# Shaping a minibinder for UPF0102 protein CL838_01335

The target is UPF0102 protein CL838_01335, from a Crocinitomicaceae bacterium.

Target sequence: MQNTRSIGNKGELIALNYFKSLGYTLLQKNWRVLKMEIDMILSFQENIVFVEVKYRENRYYKMAELLSISQEKRLVEAMDIYIRDNEIDCEPRFDLIFVSNQYGINKIYHFPSYIQPTL

Starting binder: NKESDRLYRKLLREAKELIRNEASPDDLRKFIKAFKEIYDANDAAFQRLAGPLLSFMQDYLKQQEQ

Computed backbone of the complex, before any changes:
């Protein structure tokens, strides 16, 4: 039985390779602040892109809510801290990568701007 | 372009609401049909942007019908 950290790392590696194939550059991985974590922080041209990765491996999984409203709020708070601490001036984007693995077959869903700050 | 981004963001919000509210297969089919019509009527840039969401919603519906 694989542990949860090993399964999470598979999804993150898949997502990173996906973004690299599109010309993105990795800035940070598993960045932590307070009790929050952002899975990946990337740059593309003059933009900074924050990424949350969800990886699901199941024969008969049900697609539940990908991110709860409270999880999205916490991720926006973490992003805001990163932007302030690193004096980022460009407009950020916060994407979701969902990786579905069924019987060893991966399907990648990239949702640009999945997390939209409301203010 | 801004119009394509606004349209994608609208569809994304609607999809998230459907999933959060555990929408029926009939409601999902109605949404997917409308989405596909919009998808087909737009340019390649929009299709690249919105295609993964459309595919996800189609796969989500298939799972609900099993």

All structures here are model-generated, and their effects on binding are predicted rather than measured.

## The binder's second and third helices

Q: What does changing binder proline 52 to glycine, serine 55 to glutamate and phenylalanine 56 to leucine do to the interaction?

A: It loosens the predicted interaction, so the starting design remains the baseline. On helix 3, Glu55 trades a hydrogen bond to target Lys107 for a salt bridge, but the smaller Leu56 loses target Leu66 and Phe98. Glycine may also make the helix floppier. Any of these could contribute.

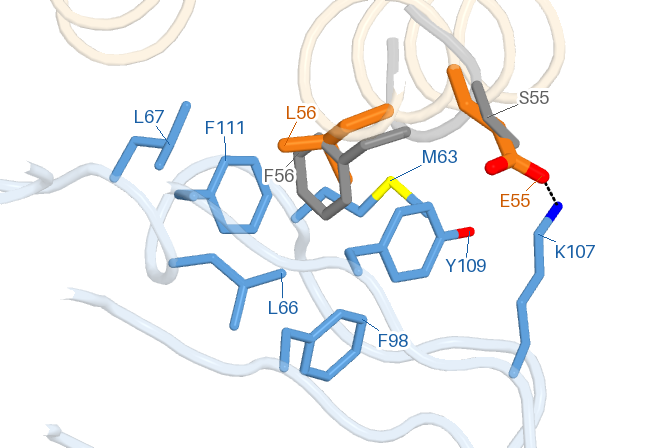
Phenylalanine 56 to leucine and serine 55 to glutamate near target Phe98 and Lys107, with old side chains gray, new ones orange and target residues blue. Only one of the repeated predictions is pictured each time, with dashes for its possible hydrogen bonds; the text goes by what most predictions agree on, which may be fewer bonds.

Q: Does phenylalanine 35 to leucine leave binding intact?

A: Yes, and it improves predicted binding, making this candidate the baseline. Neither side chain at this helix 2 position steadily touches the target. Binder Arg9 gains packing against target Ser113, but the contacts offer no clear explanation.

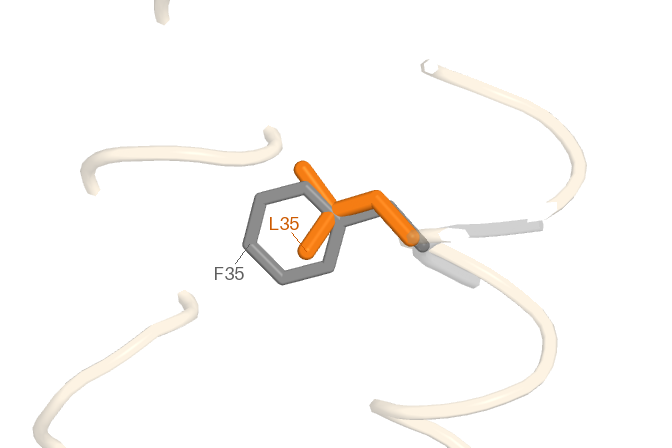
Phenylalanine 35 to leucine, with no target residue close enough to draw.

## Along helix 1

Q: Where does the arginine 20 to methionine candidate land relative to the baseline?

A: Far below it in predicted binding. Binder Arg20 lies against target Ile69 and forms a salt bridge with target Glu72. Methionine is long but uncharged and keeps neither contact, suggesting that the positive tip matters.

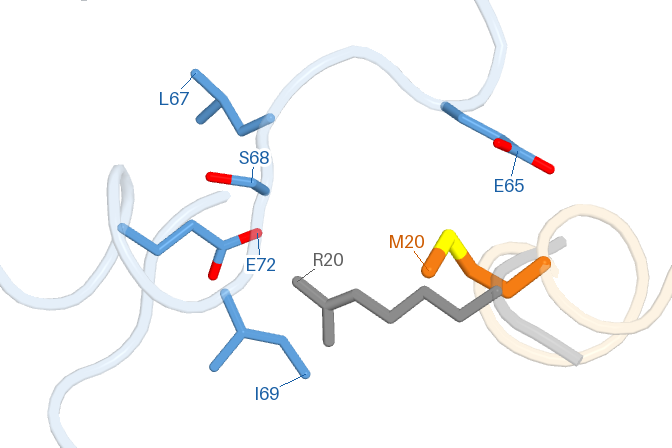
Arginine 20 to methionine, beside target Ile69 and Glu72.

Q: What does arginine 13 to asparagine do to the interaction?

A: Nothing notable; the predicted interaction holds and the baseline stays. Asparagine gives up arginine's packing against target Gln116 but still hydrogen-bonds to it, so a short polar group seems sufficient.

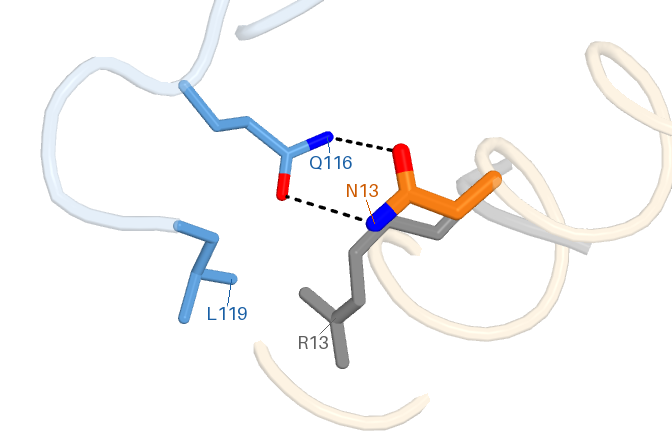
Arginine 13 to asparagine, near target Gln116.

Q: Does leucine 12 to glycine leave binding intact?

A: No, it severely impairs predicted binding. Binder Leu12 rests against the ring of target Tyr114, and glycine has no side chain to offer. Losing that hydrophobic contact probably hurts, and glycine may also destabilize helix 1.

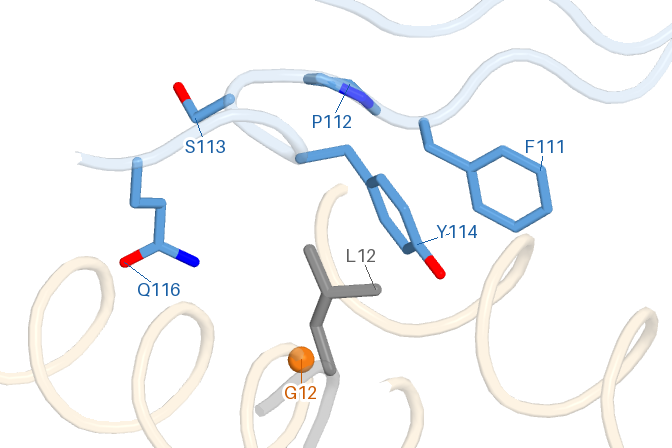
Leucine 12 to glycine, beside target Tyr114.

## Around target Pro112, Tyr114 and Met63

Q: Where does a candidate with tyrosine 8 to asparagine, phenylalanine 56 to leucine and tyrosine 60 to alanine land?

A: Far below the baseline, by prediction. Binder Tyr8 packs against target Pro112 and hydrogen-bonds to its backbone, while asparagine does neither. Leu56 swaps target Met63 for Tyr61, though Ala60 still touches Met63. Shrinking these aromatic residues together obscures the cost of each.

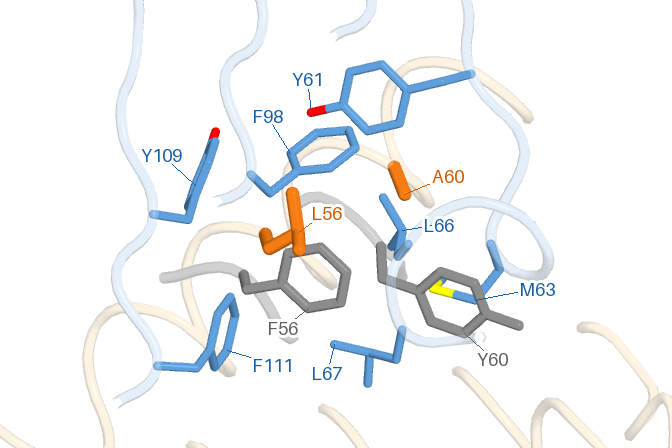
Phenylalanine 56 to leucine and tyrosine 60 to alanine, near target Tyr61, Met63 and Phe98.

Q: What do tyrosine 8 to lysine, arginine 9 to glutamine and tyrosine 60 to leucine do to the interaction?

A: They loosen it greatly in the model. Lys8 keeps the backbone hydrogen bond to target Pro112 but loses the packing that a flat ring provides. Gln9 bonds to the backbone of target Ser113, and Leu60 leaves target Met63. The missing ring at position 8 is one plausible cause.

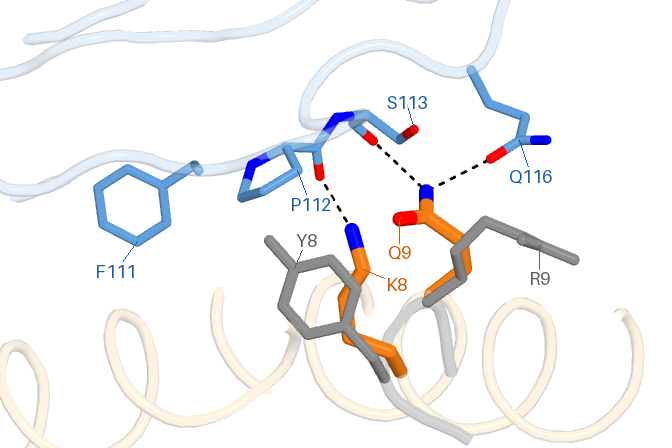
Arginine 9 to glutamine and tyrosine 8 to lysine, near target Pro112 and Ser113.

Q: Does leucine 12 to phenylalanine leave binding intact?

A: No, predicted binding falls sharply. The ring keeps target Tyr114 and adds Leu67 and Phe111, but binder Lys16, Arg20 and Leu53 lose their packing against target Tyr114, Ile69 and Phe111, respectively. The extra bulk appears to displace its neighbors.

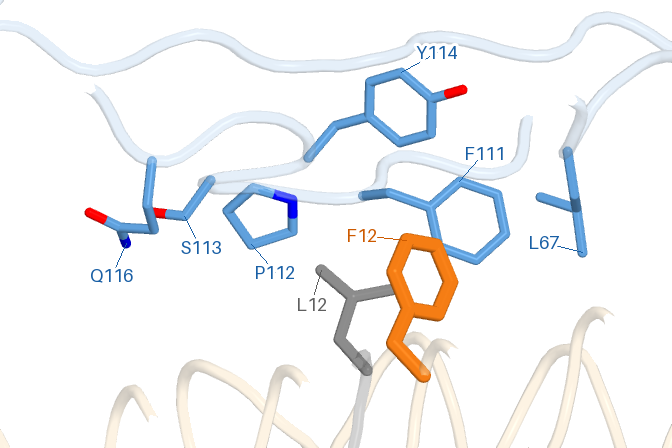
Leucine 12 to phenylalanine, among target Leu67, Phe111 and Tyr114.

Q: Where does the isoleucine 19 to methionine candidate land?

A: On par in predicted binding, so the baseline stays. Both side chains reach from helix 1 to target Ala64, a small hydrophobic contact that apparently accepts either a branched or an unbranched partner.

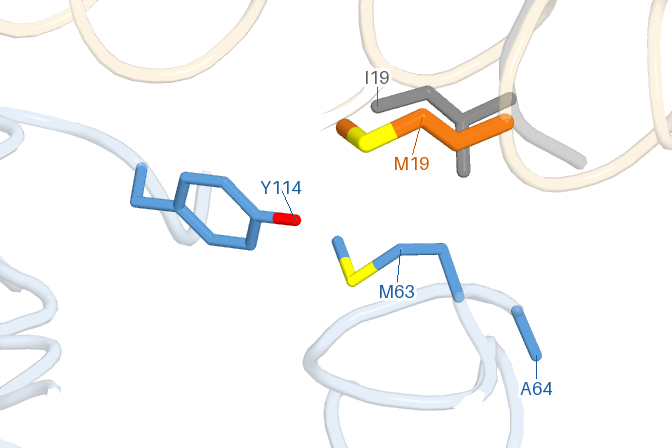
Isoleucine 19 to methionine, near target Met63 and Ala64.

## Target Glu72 and the helix 3 face

Q: What do arginine 20 to phenylalanine, leucine 49 to lysine and tyrosine 60 to phenylalanine do to the interaction?

A: They weaken the predicted interaction greatly. Phe20 touches target Ala64 instead of Ile69 and Glu72, Lys49 only grazes target Pro112, and Phe60 shifts from target Met63 to Lys62. The lost salt bridge echoes the methionine result at position 20, although the other substitutions may contribute.

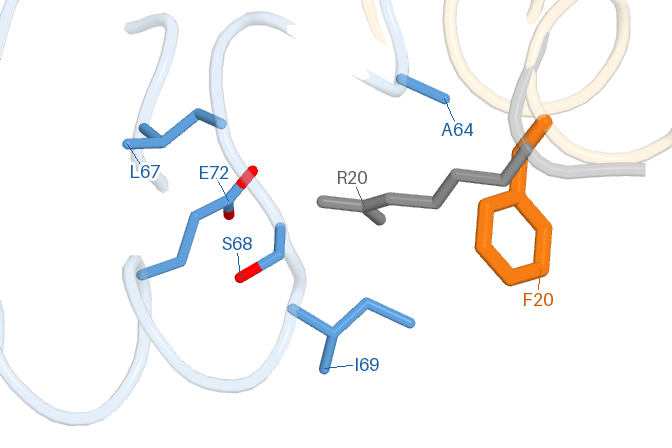
Arginine 20 to phenylalanine, near target Ala64, Ile69 and Glu72.

Q: Do lysine 16 to tyrosine, leucine 53 to tryptophan and aspartate 59 to glutamate leave binding intact?

A: No, they badly impair predicted binding. Binder Lys16 forms a salt bridge with target Glu72, packs against target Tyr114 and bonds to its backbone. Tyrosine offers only a neutral hydrogen bond to Glu72 and contact with target Leu67, which Trp53 also reaches. Glu59 keeps its charge yet loses aspartate's bonds to target Lys107 and Tyr109. Polar links thus suffer on both helices.

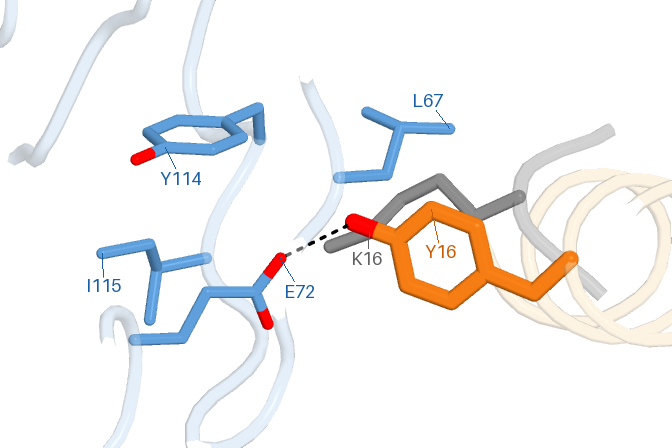
Lysine 16 to tyrosine, near target Leu67, Glu72 and Tyr114.

Q: Where does a candidate with leucine 49 to threonine, phenylalanine 56 to isoleucine and tyrosine 60 to glutamate land?

A: Level with the baseline in predicted binding, and it is not carried forward. Ile56 retains target Met63, Phe98, Tyr109 and Phe111, and Glu60 hydrogen-bonds to the Met63 backbone. Thr49 merely brushes target Pro112, and binder Asp59 loses its salt bridge. In this combination, position 56 manages without a ring.

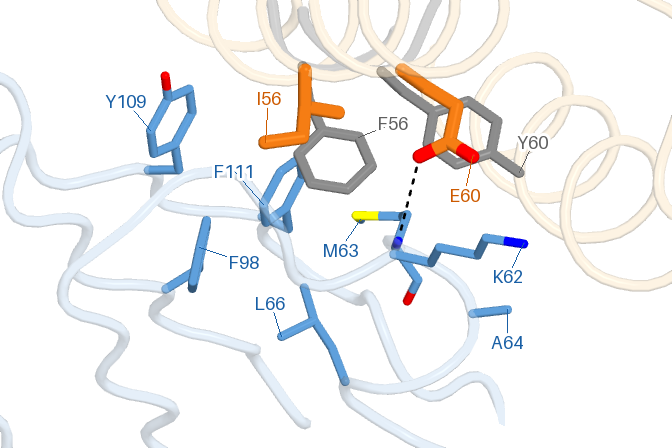
Phenylalanine 56 to isoleucine and tyrosine 60 to glutamate, near target Met63, Phe98 and Phe111.

Q: What do arginine 9 to asparagine, lysine 16 to arginine and phenylalanine 56 to tryptophan do to the interaction?

A: They loosen it greatly, by prediction. Arg16 preserves lysine's contacts and adds a hydrogen bond to target Tyr114, Trp56 keeps phenylalanine's partners, and Asn9 loses only target Ser113. These contacts do not explain so large a drop.

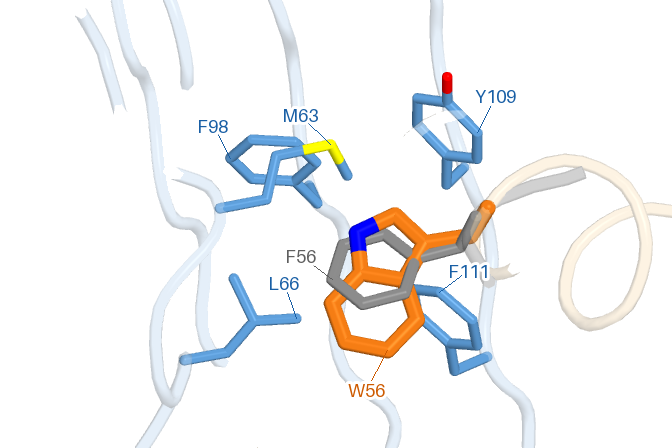
Phenylalanine 56 to tryptophan, among target Met63, Leu66, Phe98, Tyr109 and Phe111.

Q: Do tyrosine 8 to tryptophan, arginine 13 to serine and phenylalanine 56 to methionine leave binding intact?

A: No, they impair predicted binding. Trp8 still bonds to the backbone of target Pro112 but packs against target Phe111 instead, and Ser13 hardly reaches target Gln116. Met56 loses target Leu66, Phe98 and Tyr109, while binder Ser55 and Asp59 release target Lys107. A looser helix 3 may be partly responsible.

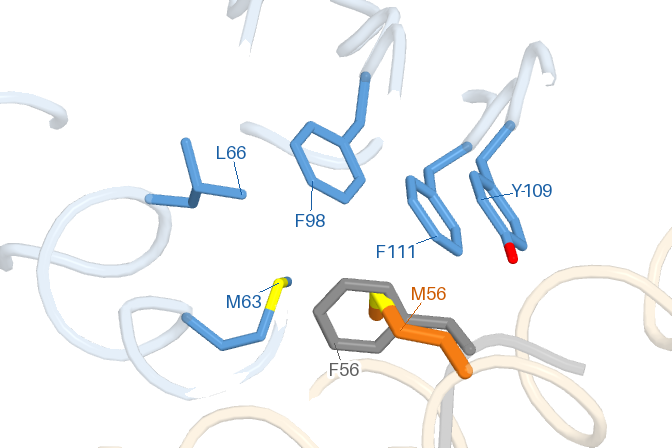
Phenylalanine 56 to methionine, near target Met63, Phe98 and Phe111.

## From target Tyr114 across to Met63

Q: Where does the leucine 12 to tryptophan candidate land?

A: Far below the baseline in predicted binding. Tryptophan touches target Tyr114 and Phe111, while binder Leu53 loses Phe111, just as with phenylalanine here. Alongside the glycine result, this suggests a space best filled by a medium-sized side chain.

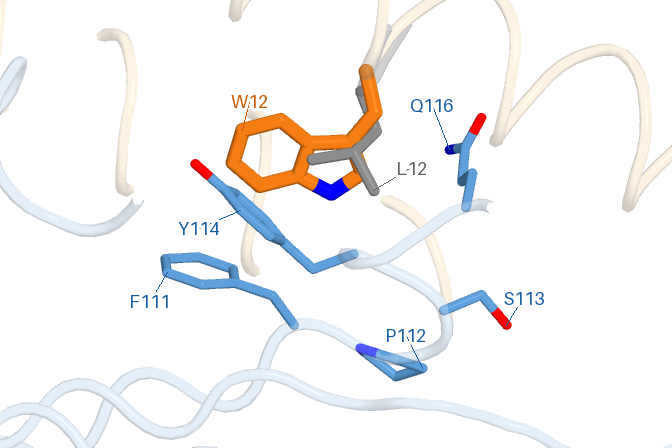
Leucine 12 to tryptophan, beside target Phe111 and Tyr114.

Q: What does lysine 16 to tyrosine do to the interaction on its own?

A: It loosens the predicted interaction drastically. Tyrosine settles against target Leu67 and abandons Glu72 and Tyr114, while binder Tyr8 and Arg13 lose their hydrogen bonds. The rigid ring seems to seat helix 1 poorly, which could account for the earlier drop involving Tyr16.

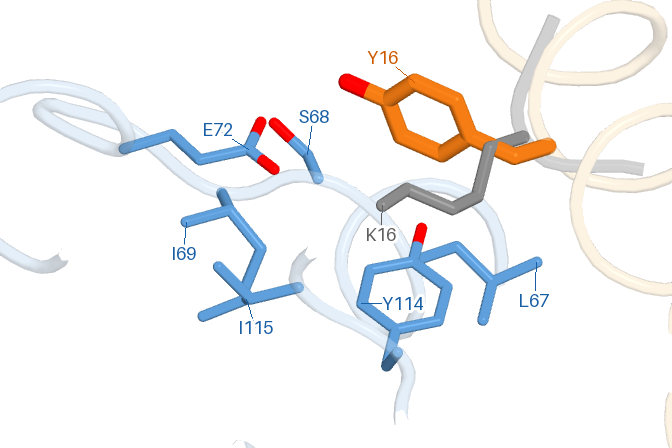
Lysine 16 to tyrosine, near target Leu67, Glu72 and Tyr114.

Q: Do asparagine 1 to serine, arginine 9 to leucine and arginine 13 to asparagine leave binding intact?

A: Yes, and they improve predicted binding, so this candidate becomes the baseline. Ser1, at the binder's tip, makes no steady target contact. Leu9 only skims target Ser113 and Gln116, where arginine packed, and Asn13 keeps the Gln116 hydrogen bond. Asn13 alone was neutral, which points to the other substitutions or the combination, but the contacts leave the gain unexplained.

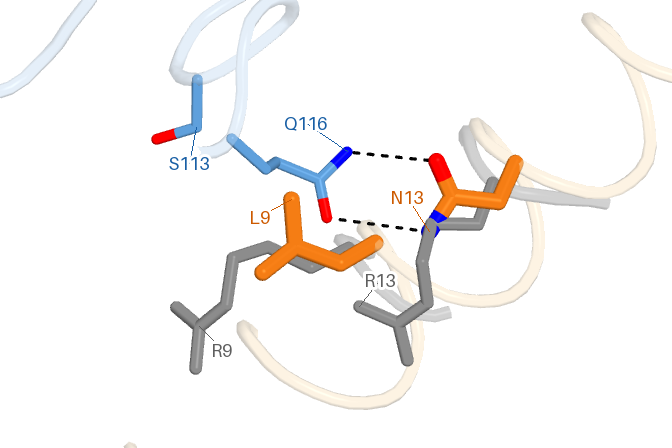
Arginine 9 to leucine and arginine 13 to asparagine, near target Ser113 and Gln116.

Q: Where does a candidate with lysine 16 to phenylalanine, proline 52 to serine and serine 55 to glutamine land?

A: On par in predicted binding, leaving the baseline unchanged. Phe16 forfeits lysine's polar bonds but nestles among target Leu67, Leu96, Phe111 and Tyr114, a broader fit than tyrosine found. Ser52 gains a hydrogen bond to the backbone of target His110, and Gln55 trades target Lys107 for Tyr109. These new contacts may offset the lost salt bridge.

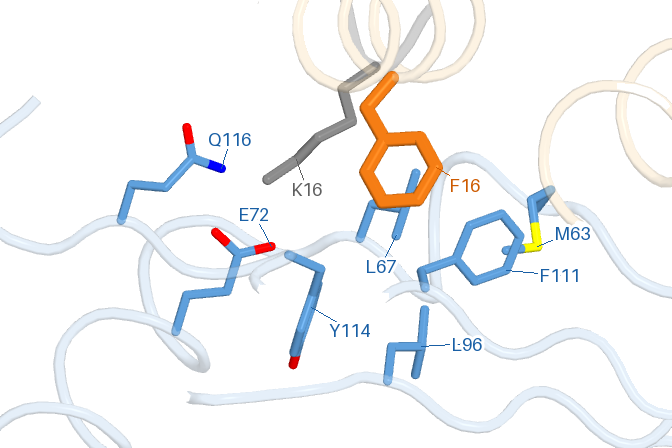
Lysine 16 to phenylalanine, among target Leu67, Leu96, Phe111 and Tyr114.

Q: What does tyrosine 60 to methionine do to the interaction?

A: Nothing notable is predicted, and the baseline stays. In this baseline, binder Tyr60 only brushes target Tyr61 and Lys62. Methionine reaches target Met63 as binder Phe56 loses it, perhaps an even exchange.

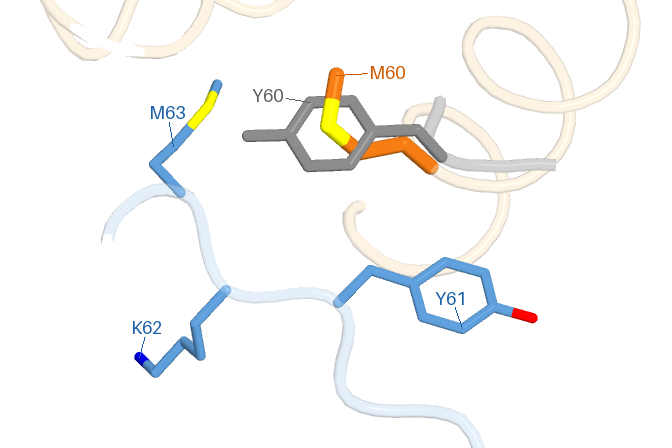
Tyrosine 60 to methionine, near target Tyr61, Lys62 and Met63.

## What this target wants

The best design carries asparagine 1 to serine, arginine 9 to leucine, arginine 13 to asparagine and phenylalanine 35 to leucine. It has a confidently modelled interface and far better predicted binding than the start.

Final binder: SKESDRLYLKLLNEAKELIRNEASPDDLRKFIKALKEIYDANDAAFQRLAGPLLSFMQDYLKQQEQ

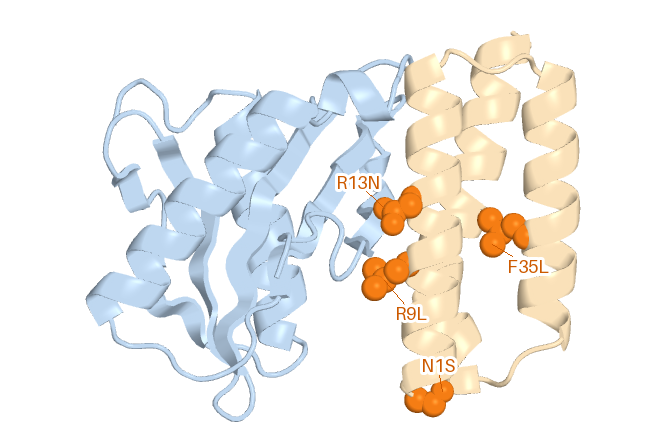
The final complex, with the target pale blue, the binder pale orange and side chains that differ from the start as orange spheres.

On binder helix 1, the predictions favor medium-sized Leu12 against target Tyr114 and positively charged Arg20 beside target Glu72. Lys16 links both target residues, although phenylalanine there holds level in one combination. Tyr8 appears to suit target Pro112, but is only replaced alongside other substitutions. Position 13 can be short and polar, and position 19 accepts isoleucine or methionine.

On helix 3, they favor a hydrophobic residue at 56 that reaches target Phe98, Tyr109 and Phe111: phenylalanine, or possibly isoleucine. Binder Leu49 and Leu53 cover target Pro112 and Phe111, while Ser55 and Asp59 engage target Lys107. Position 60 is more forgiving.

The predictions argue against glycine or large rings at 12, tyrosine at 16 and uncharged hydrophobic residues at 20. Extra contacts alone are a poor guide, especially when a bulky side chain gains them at its neighbors' expense.